# A three-helix minibinder against Na+/H+ antiporter subunit E

The starting design is a 68-residue minibinder modelled on bacterial Na+/H+ antiporter subunit E. Its first helix lies across a helix and the strand edges of the target, its second meets a hydrophobic loop, and its third rests on the sheet.

Target sequence: MSKLIANFLLAGAWAAAIQPFNAANLAVGFALGYIVLWVASPSDRESPYFKKVFKGIGFAFFTLKELVVANIKMAVWTVMPLKRLRPMILAVPIQEDLTDTEITILSSLITLTPGTLTMDVSENRRYLFIHFMHVDDPEEAKRDVAEGFQRRLLEVTR

Starting design: SEREEKRKKVEEKLAKAMRKVFLKAIKAFLKDGNPFSFFFEFFQGNPEELLPLAAELDQDELEELAEQ

Modelled complex:
Amino acid sequence: MSKLIANFLLAGAWAAAIQPFNAANLAVGFALGYIVLWVASPSDRESPYFKKVFKGIGFAFFTLKELVVANIKMAVWTVMPLKRLRPMILAVPIQEDLTDTEITILSSLITLTPGTLTMDVSENRRYLFIHFMHVDDPEEAKRDVAEGFQRRLLEVTR
Amino acid sequence: SEREEKRKKVEEKLAKAMRKVFLKAIKAFLKDGNPFSFFFEFFQGNPEELLPLAAELDQDELEELAEQ
């Protein structure tokens, strides 16, 4: 917790010093602050902060890659004749121990991804009801959610 | 069955609406070359176009899919 606050303070100081104060300079400052905290705290390098930040960055890149791929797929589906599309609502299994926060984040990521929409969560919280723009293989679509956003999310939150 | 027919109609309506939202977002991006125009049109279109259609299926109708 305190390492995150320190890292943000280092990022802000960097962005203010380098000018202009913008998102790019804040990102650079955060990366430099991460390195500074690692170097300055050799006895504290086992802290889970460093691992969780790395996992969070990985999740951000995964999410960005998924959004790019989804936009390309959606562009293809937009030019296809509607009769060739196989839109489908599937009950996608999710892990039984997901928290409300984890379910909300997962649902939001799915809905923000072009071509998918989370419609609801099951009463027993074991499924998400997701509309897919096009499904070739329902079981592969379910695996993609489990091995993609769900697994990557849990690497950050657990 | 009657519920299966309704579900397939909603699936088609949602696909058409998703295509519409995506096209509006693409047009906004192409008009001014700004990727944030795409994002804002897409983000606004989801609740405007998709949520009313998704609400046509209630919880009971969706739960049938989980029983399979």

The structures and binding effects described here all come from calculation, and none is an experimental result. Each round changes the best design so far, called the reference. Residues numbered up to 68 belong to the binder, and all higher numbers to the target.

## Helix 1 and the target helix

Round 1 changes Arg19 to Lys and Ala66 to Ile. Arg19 hydrogen-bonds to the target backbone at Trp77, Thr78 and Met80, while Ala66 rests on Tyr127 and Phe129. Predicted binding is essentially unchanged, so the reference stays. Lysine keeps the Met80 bond and gains Met133, and isoleucine meets the same aromatics. The full set of arginine bonds seems dispensable.

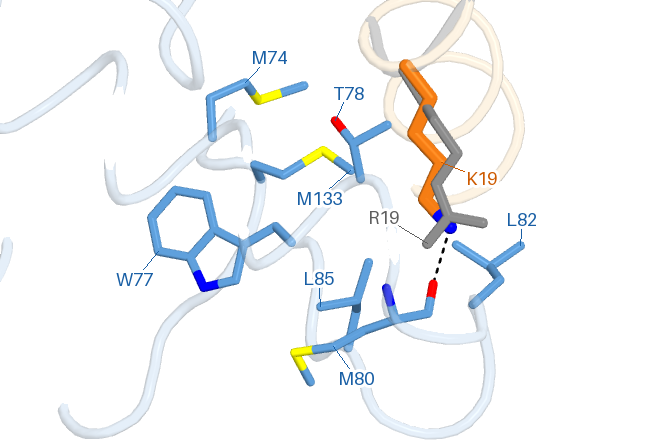
Arg19 to Lys near target Thr78 and Met80, with the old side chain gray, the new one orange and the target blue. Throughout, dashed lines are the polar contacts of just the one model drawn; the text follows the consensus of the predictions, so the two can differ.

Round 2 combines Arg19 to Lys with Phe22 to His and Glu63 to Gly. Phe22 lies on target Met74 and Ala75, and Glu63 touches Ser122, Glu123 and Phe129. The calculation disfavors this set. Histidine adds hydrogen bonds to Asn71 and Thr78, but glycine only grazes Phe129. A polar ring on a greasy patch, or a glycine loosening the helix, could be responsible.

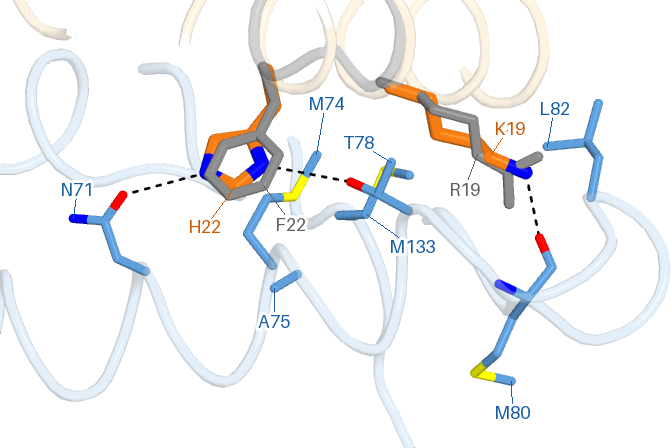
Arg19 to Lys and Phe22 to His, with target Asn71, Met74 and Thr78.

Round 3 again changes Arg19 to Lys, now with Asn46 to Ile and Glu67 to His. Asn46 hydrogen-bonds to the backbone of target Thr111, and Glu67 has no stable partner. This is a better predicted binder, and all three changes enter the reference. Ile46 packs against Thr111, His67 remains free, and Phe22 gains Pro114. Since Lys19 brought no gain in round 1, hydrophobic packing at 46 is a plausible cause, though it is not isolated.

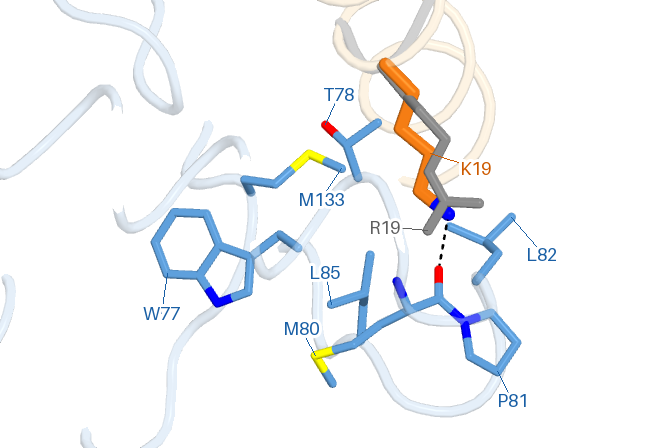
Arg19 to Lys beside target Thr78, Met80 and Met133.

## The loops on either side of the site

Round 4 changes Phe42 to Leu and Leu51 to Ala. Phe42 covers target Leu112 and Pro114, whereas Leu51 just brushes Leu117. The prediction hardly moves, and neither change is kept. Leu42 only skims Asn71 and Pro114, and Ala51 has no lasting contact, suggesting that a smaller hydrophobe suffices at both positions.

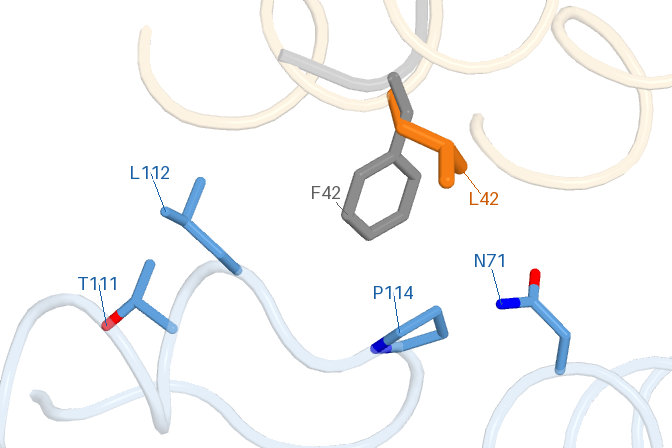
Phe42 to Leu near target Leu112 and Pro114.

In round 5, Lys8 goes to Arg, Gln59 to His and Leu65 to Ile. Lys8 is off the interface, Gln59 bonds to the target's Val121 backbone, and Leu65 touches Ile89 and Phe129. The calculation has no real preference, so the reference stands. Arg8 stays free, His59 bonds to Asp120, and Ile65 trades Phe129 for Ala91, apparently even exchanges.

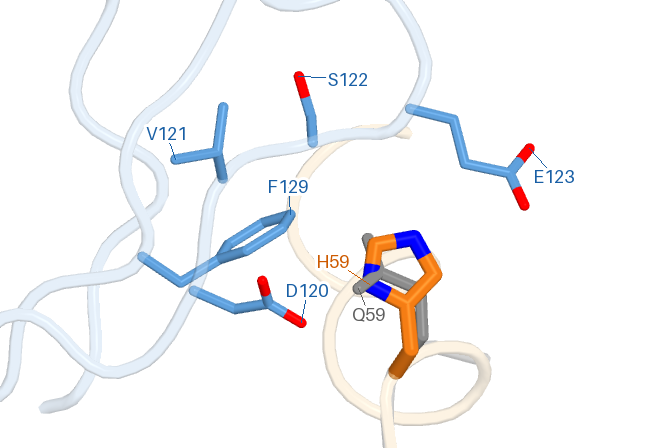
Gln59 to His beside target Asp120, Ser122 and Glu123.

## The central face of helix 1

Round 6 changes Lys19, which bonds to the target's Met80 backbone, to Glu, and Ala66, on Tyr127 and Phe129, to Leu. The pair is predicted to diminish binding greatly. No reliable pose emerges, so there are no contacts to read. A carboxylate would suit the backbone carbonyls at the end of the target helix poorly, but Leu66 may contribute too.

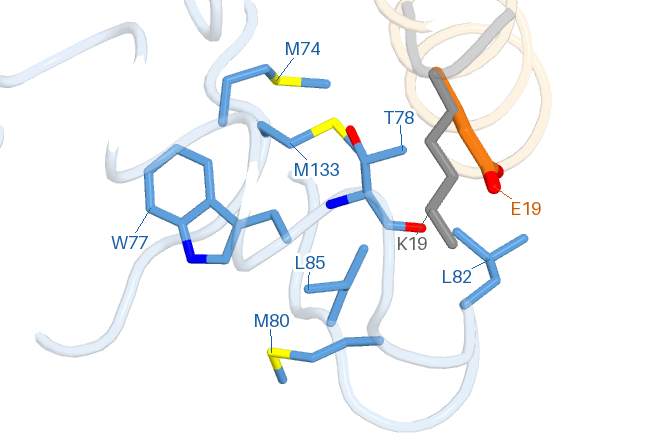
Lys19 to Glu, laid onto the earlier design's pose, near target Thr78 and Met80.

Round 7 changes Arg7 to Leu and Phe22 to Ile. Arg7 grazes target Ile89, while Phe22 spans Asn71, Met74, Ala75 and Pro114. The result is a much poorer predicted binder. Leu7 packs on Ile89, but Ile22 shifts toward Thr78 and Met133, leaving Asn71, Met74 and Ala75. The branched side chain probably cannot cover what the flat ring does.

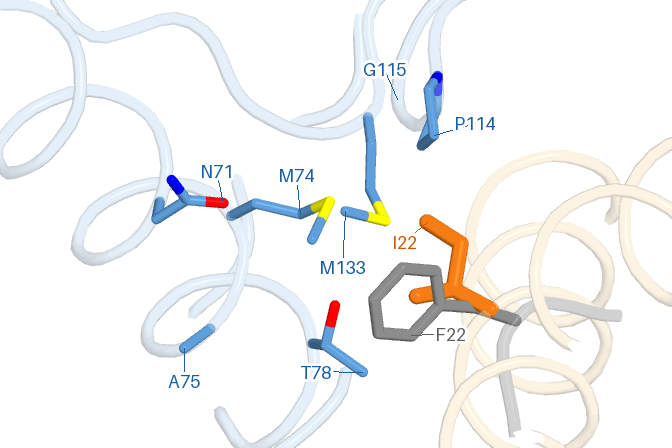
Phe22 to Ile among target Met74, Ala75, Thr78 and Pro114.

Round 8 tries Met18 to Leu and Ala66 to Ser. Met18 sits among target Met74, Gly115 and Met133, and Ala66 on its aromatic pair. Predicted binding falls. Both replacements keep their partners, although Phe42 loses Leu112, so the contacts explain little. Leucine's stiffer shape or serine's polarity might be the cost.

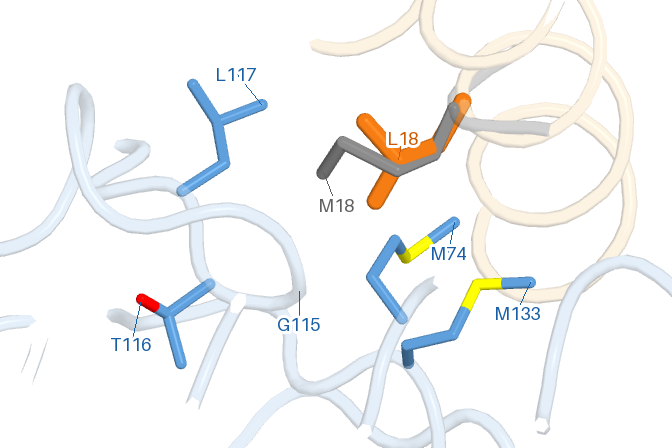
Met18 to Leu near target Met74, Gly115 and Met133.

## The strands around Ile89 and His131

Round 9 changes Glu11 to Tyr, Leu14 to Val and Glu63 to Arg. Glu11 bonds to the target's Ile89 backbone, Leu14 touches Met119 and His131, and Glu63 bonds to the backbone of the like-charged Glu123. The variant is disfavored by the calculation. Arg63 forms a salt bridge with Glu123, but both those backbone bonds disappear and Val14 loses Met119. These losses seem to outweigh the charge pairing.

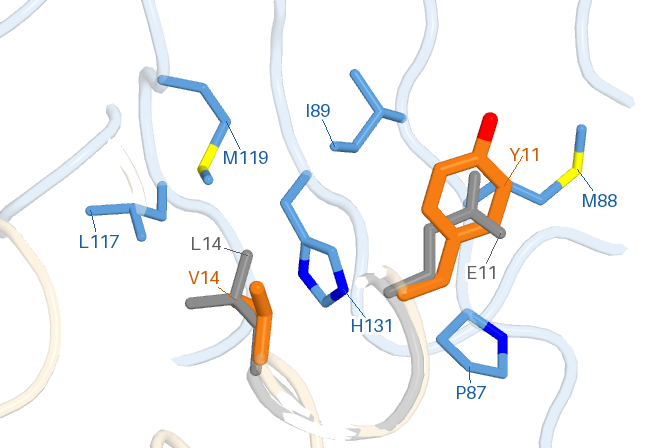
Glu11 to Tyr and Leu14 to Val, with target Ile89, Met119 and His131.

Round 10 takes Glu11 to Met, Leu50 to Met and Leu62 to Val. Glu11 bonds to both Ile89 and His131, Leu50 skims Leu117, and Leu62 lies on Met119 and Phe129. Predicted binding drops sharply. Met50 packs on Leu117 and Val62 keeps its partners, but Met11 makes neither hydrogen bond. As with tyrosine, losing the polar anchor at the strand edge is a likely factor.

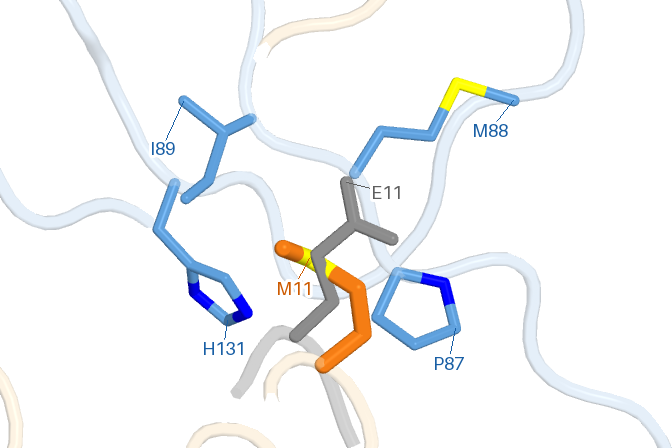
Glu11 to Met beside target Pro87, Ile89 and His131.

## Helices 2 and 3 and their neighbors

Round 11 changes Phe42 to Lys, Ile46 to Met and Ala66 to Gly. The originals touch target Leu112 and Pro114, Thr111, and the aromatic pair, respectively. The calculation strongly disfavors the combination. Lys42 bonds to the Leu112 backbone, Met46 retains Thr111, and Gly66 has only glancing contacts. A charge on the hydrophobic loop and thinner packing at 66 may both hurt.

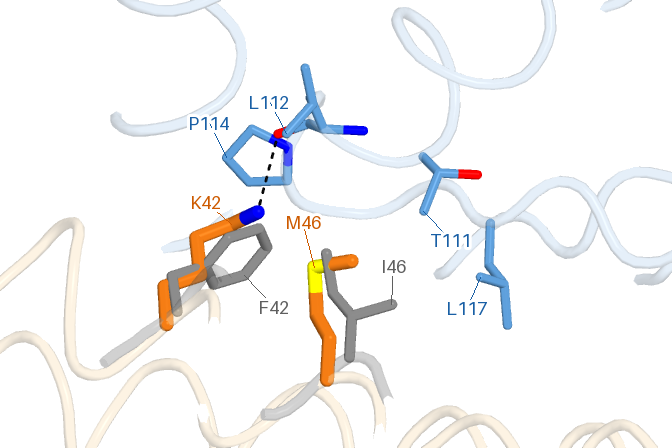
Phe42 to Lys and Ile46 to Met near target Thr111, Leu112 and Pro114.

In round 12, Leu51 goes to Ala, Ala54 to Val and Gln59 to Pro. They respectively brush target Leu117, touch Met119 and bond to Val121. Predicted binding is about level, and the reference is retained. Ala51 is free, Val54 keeps Met119, and Pro59 merely grazes Asp120. The Val121 bond again looks optional.

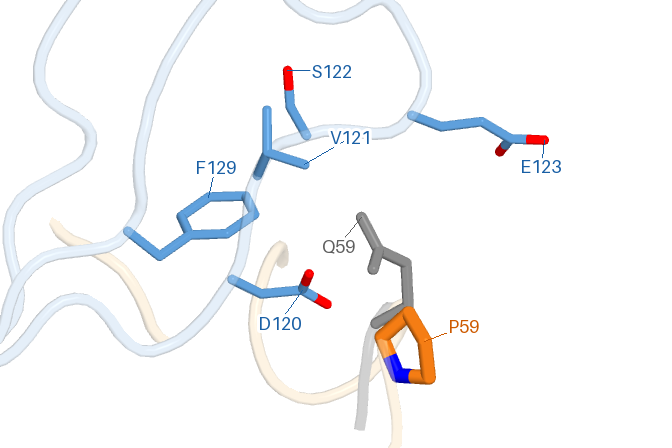
Gln59 to Pro near target Asp120, Val121 and Glu123.

Round 13 combines Phe22 to Ile, Leu57 to Ile and Leu62 to Phe. Phe22 bridges the target helix and Pro114, Leu57 skims Ile89 and Met119, and Leu62 covers Met119 and Phe129. This is a far poorer predicted binder. Ile57 changes little and Phe62 adds Asp120, while Ile22 loses Asn71 and Ala75. The echo of round 7 points toward position 22.

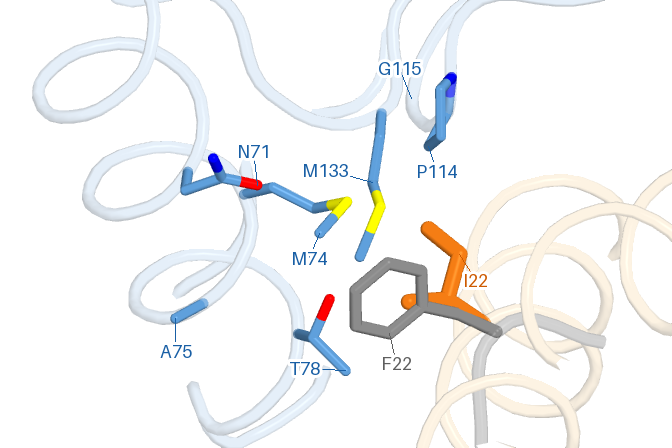
Phe22 to Ile with target Met74, Thr78 and Pro114.

Round 14 changes Phe43, on target Leu112, to Met, and Ala66, on Tyr127 and Phe129, to Ile. The pair is predicted to boost binding and joins the reference. The partners are unchanged, so the contacts do not explain the gain. A snugger hydrophobic fit is possible, but Ile66 gave no advantage in round 1, and neither change can take sole credit.

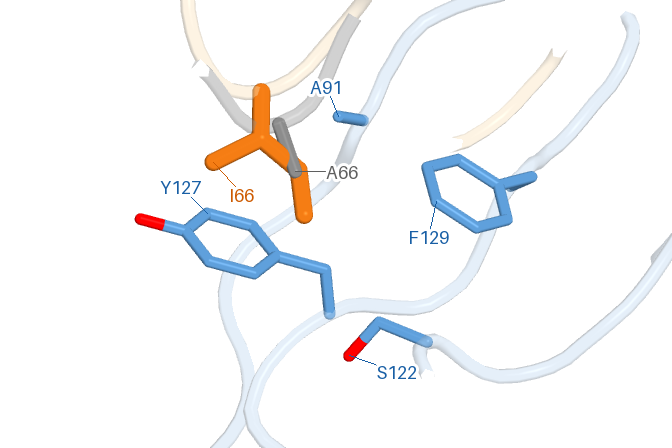
Ala66 to Ile against target Tyr127 and Phe129.

## Helix 1 and the Leu82 loop

Round 15 changes Ala15 to Tyr and Leu65 to Asp. Ala15 is tucked against target Pro87 and Met133, and Leu65 against Ile89 and Phe129. The calculation disfavors this heavily. Tyr15 reaches Leu82 and Leu85, but Lys19 loses its Met80 bond and Asp65 makes little contact. The ring may wedge the helix away, while aspartate suits the hydrophobic sheet poorly.

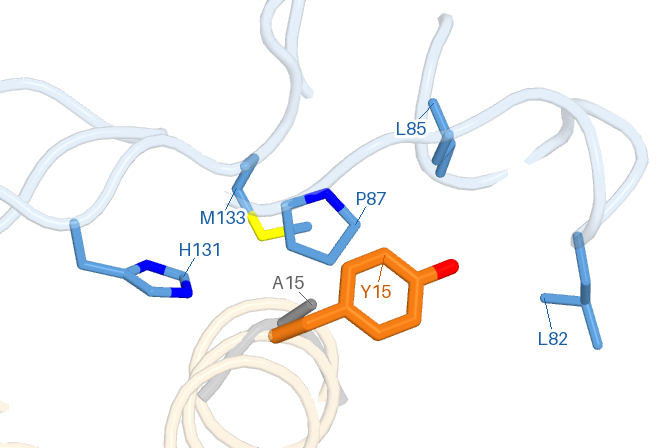
Ala15 to Tyr among target Leu82, Leu85, Pro87 and Met133.

Round 16 changes Glu12 to Met, Lys19 to Arg and Phe22 to Met. Glu12 grazes target Leu82 and Pro87, Lys19 bonds to Met80, and Phe22 covers Met74, Ala75, Thr78 and Pro114. The variant is a poorer predicted binder. Met12 packs on Pro87 and Arg19 adds a Thr78 bond, but Met22 loses Ala75 and Thr78. Arginine seemed interchangeable with lysine earlier, making the missing ring the likelier cause.

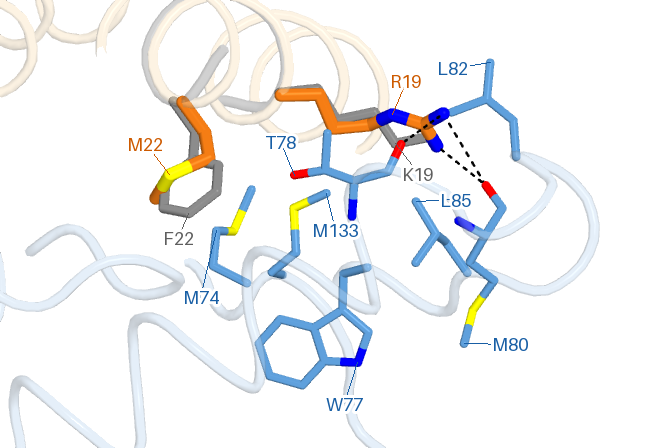
Lys19 to Arg and Phe22 to Met, with target Met74, Thr78 and Met80.

## What the target asks of a binder

The best design comes from round 14 and carries Lys19, Met43, Ile46, Ile66 and His67. It is a much better predicted binder than the start, with a confidently modelled interface.

Final design: SEREEKRKKVEEKLAKAMKKVFLKAIKAFLKDGNPFSFFFEFMQGIPEELLPLAAELDQDELEELIHQ

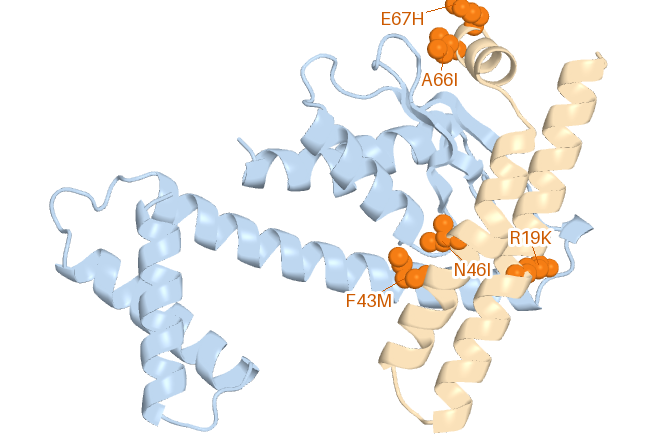
The final complex, target pale blue and binder pale orange, with side chains that differ from the start as orange spheres.

Because changes always came in groups, individual preferences remain inferences. On helix 1, the predictions favor Glu11 bonding to the target's strand edge, Leu14 and Met18 packing nearby, a small residue at 15, Lys or Arg at 19 facing the target backbone, and Phe22 spanning Met74 and Pro114. They favor hydrophobes at 42, 43 and 46 along the Thr111 to Pro114 stretch, and at 62, 65 and 66 on the sheet around Phe129. Positions 51 and 59 appear tolerant.

The calculation argues against acid at 19 or 65, lysine at 42, bulk at 15, glycine at 63 or 66, and every tested replacement of Glu11 or Phe22. An added salt bridge or hydrogen bond does not appear to repay lost anchors or packing.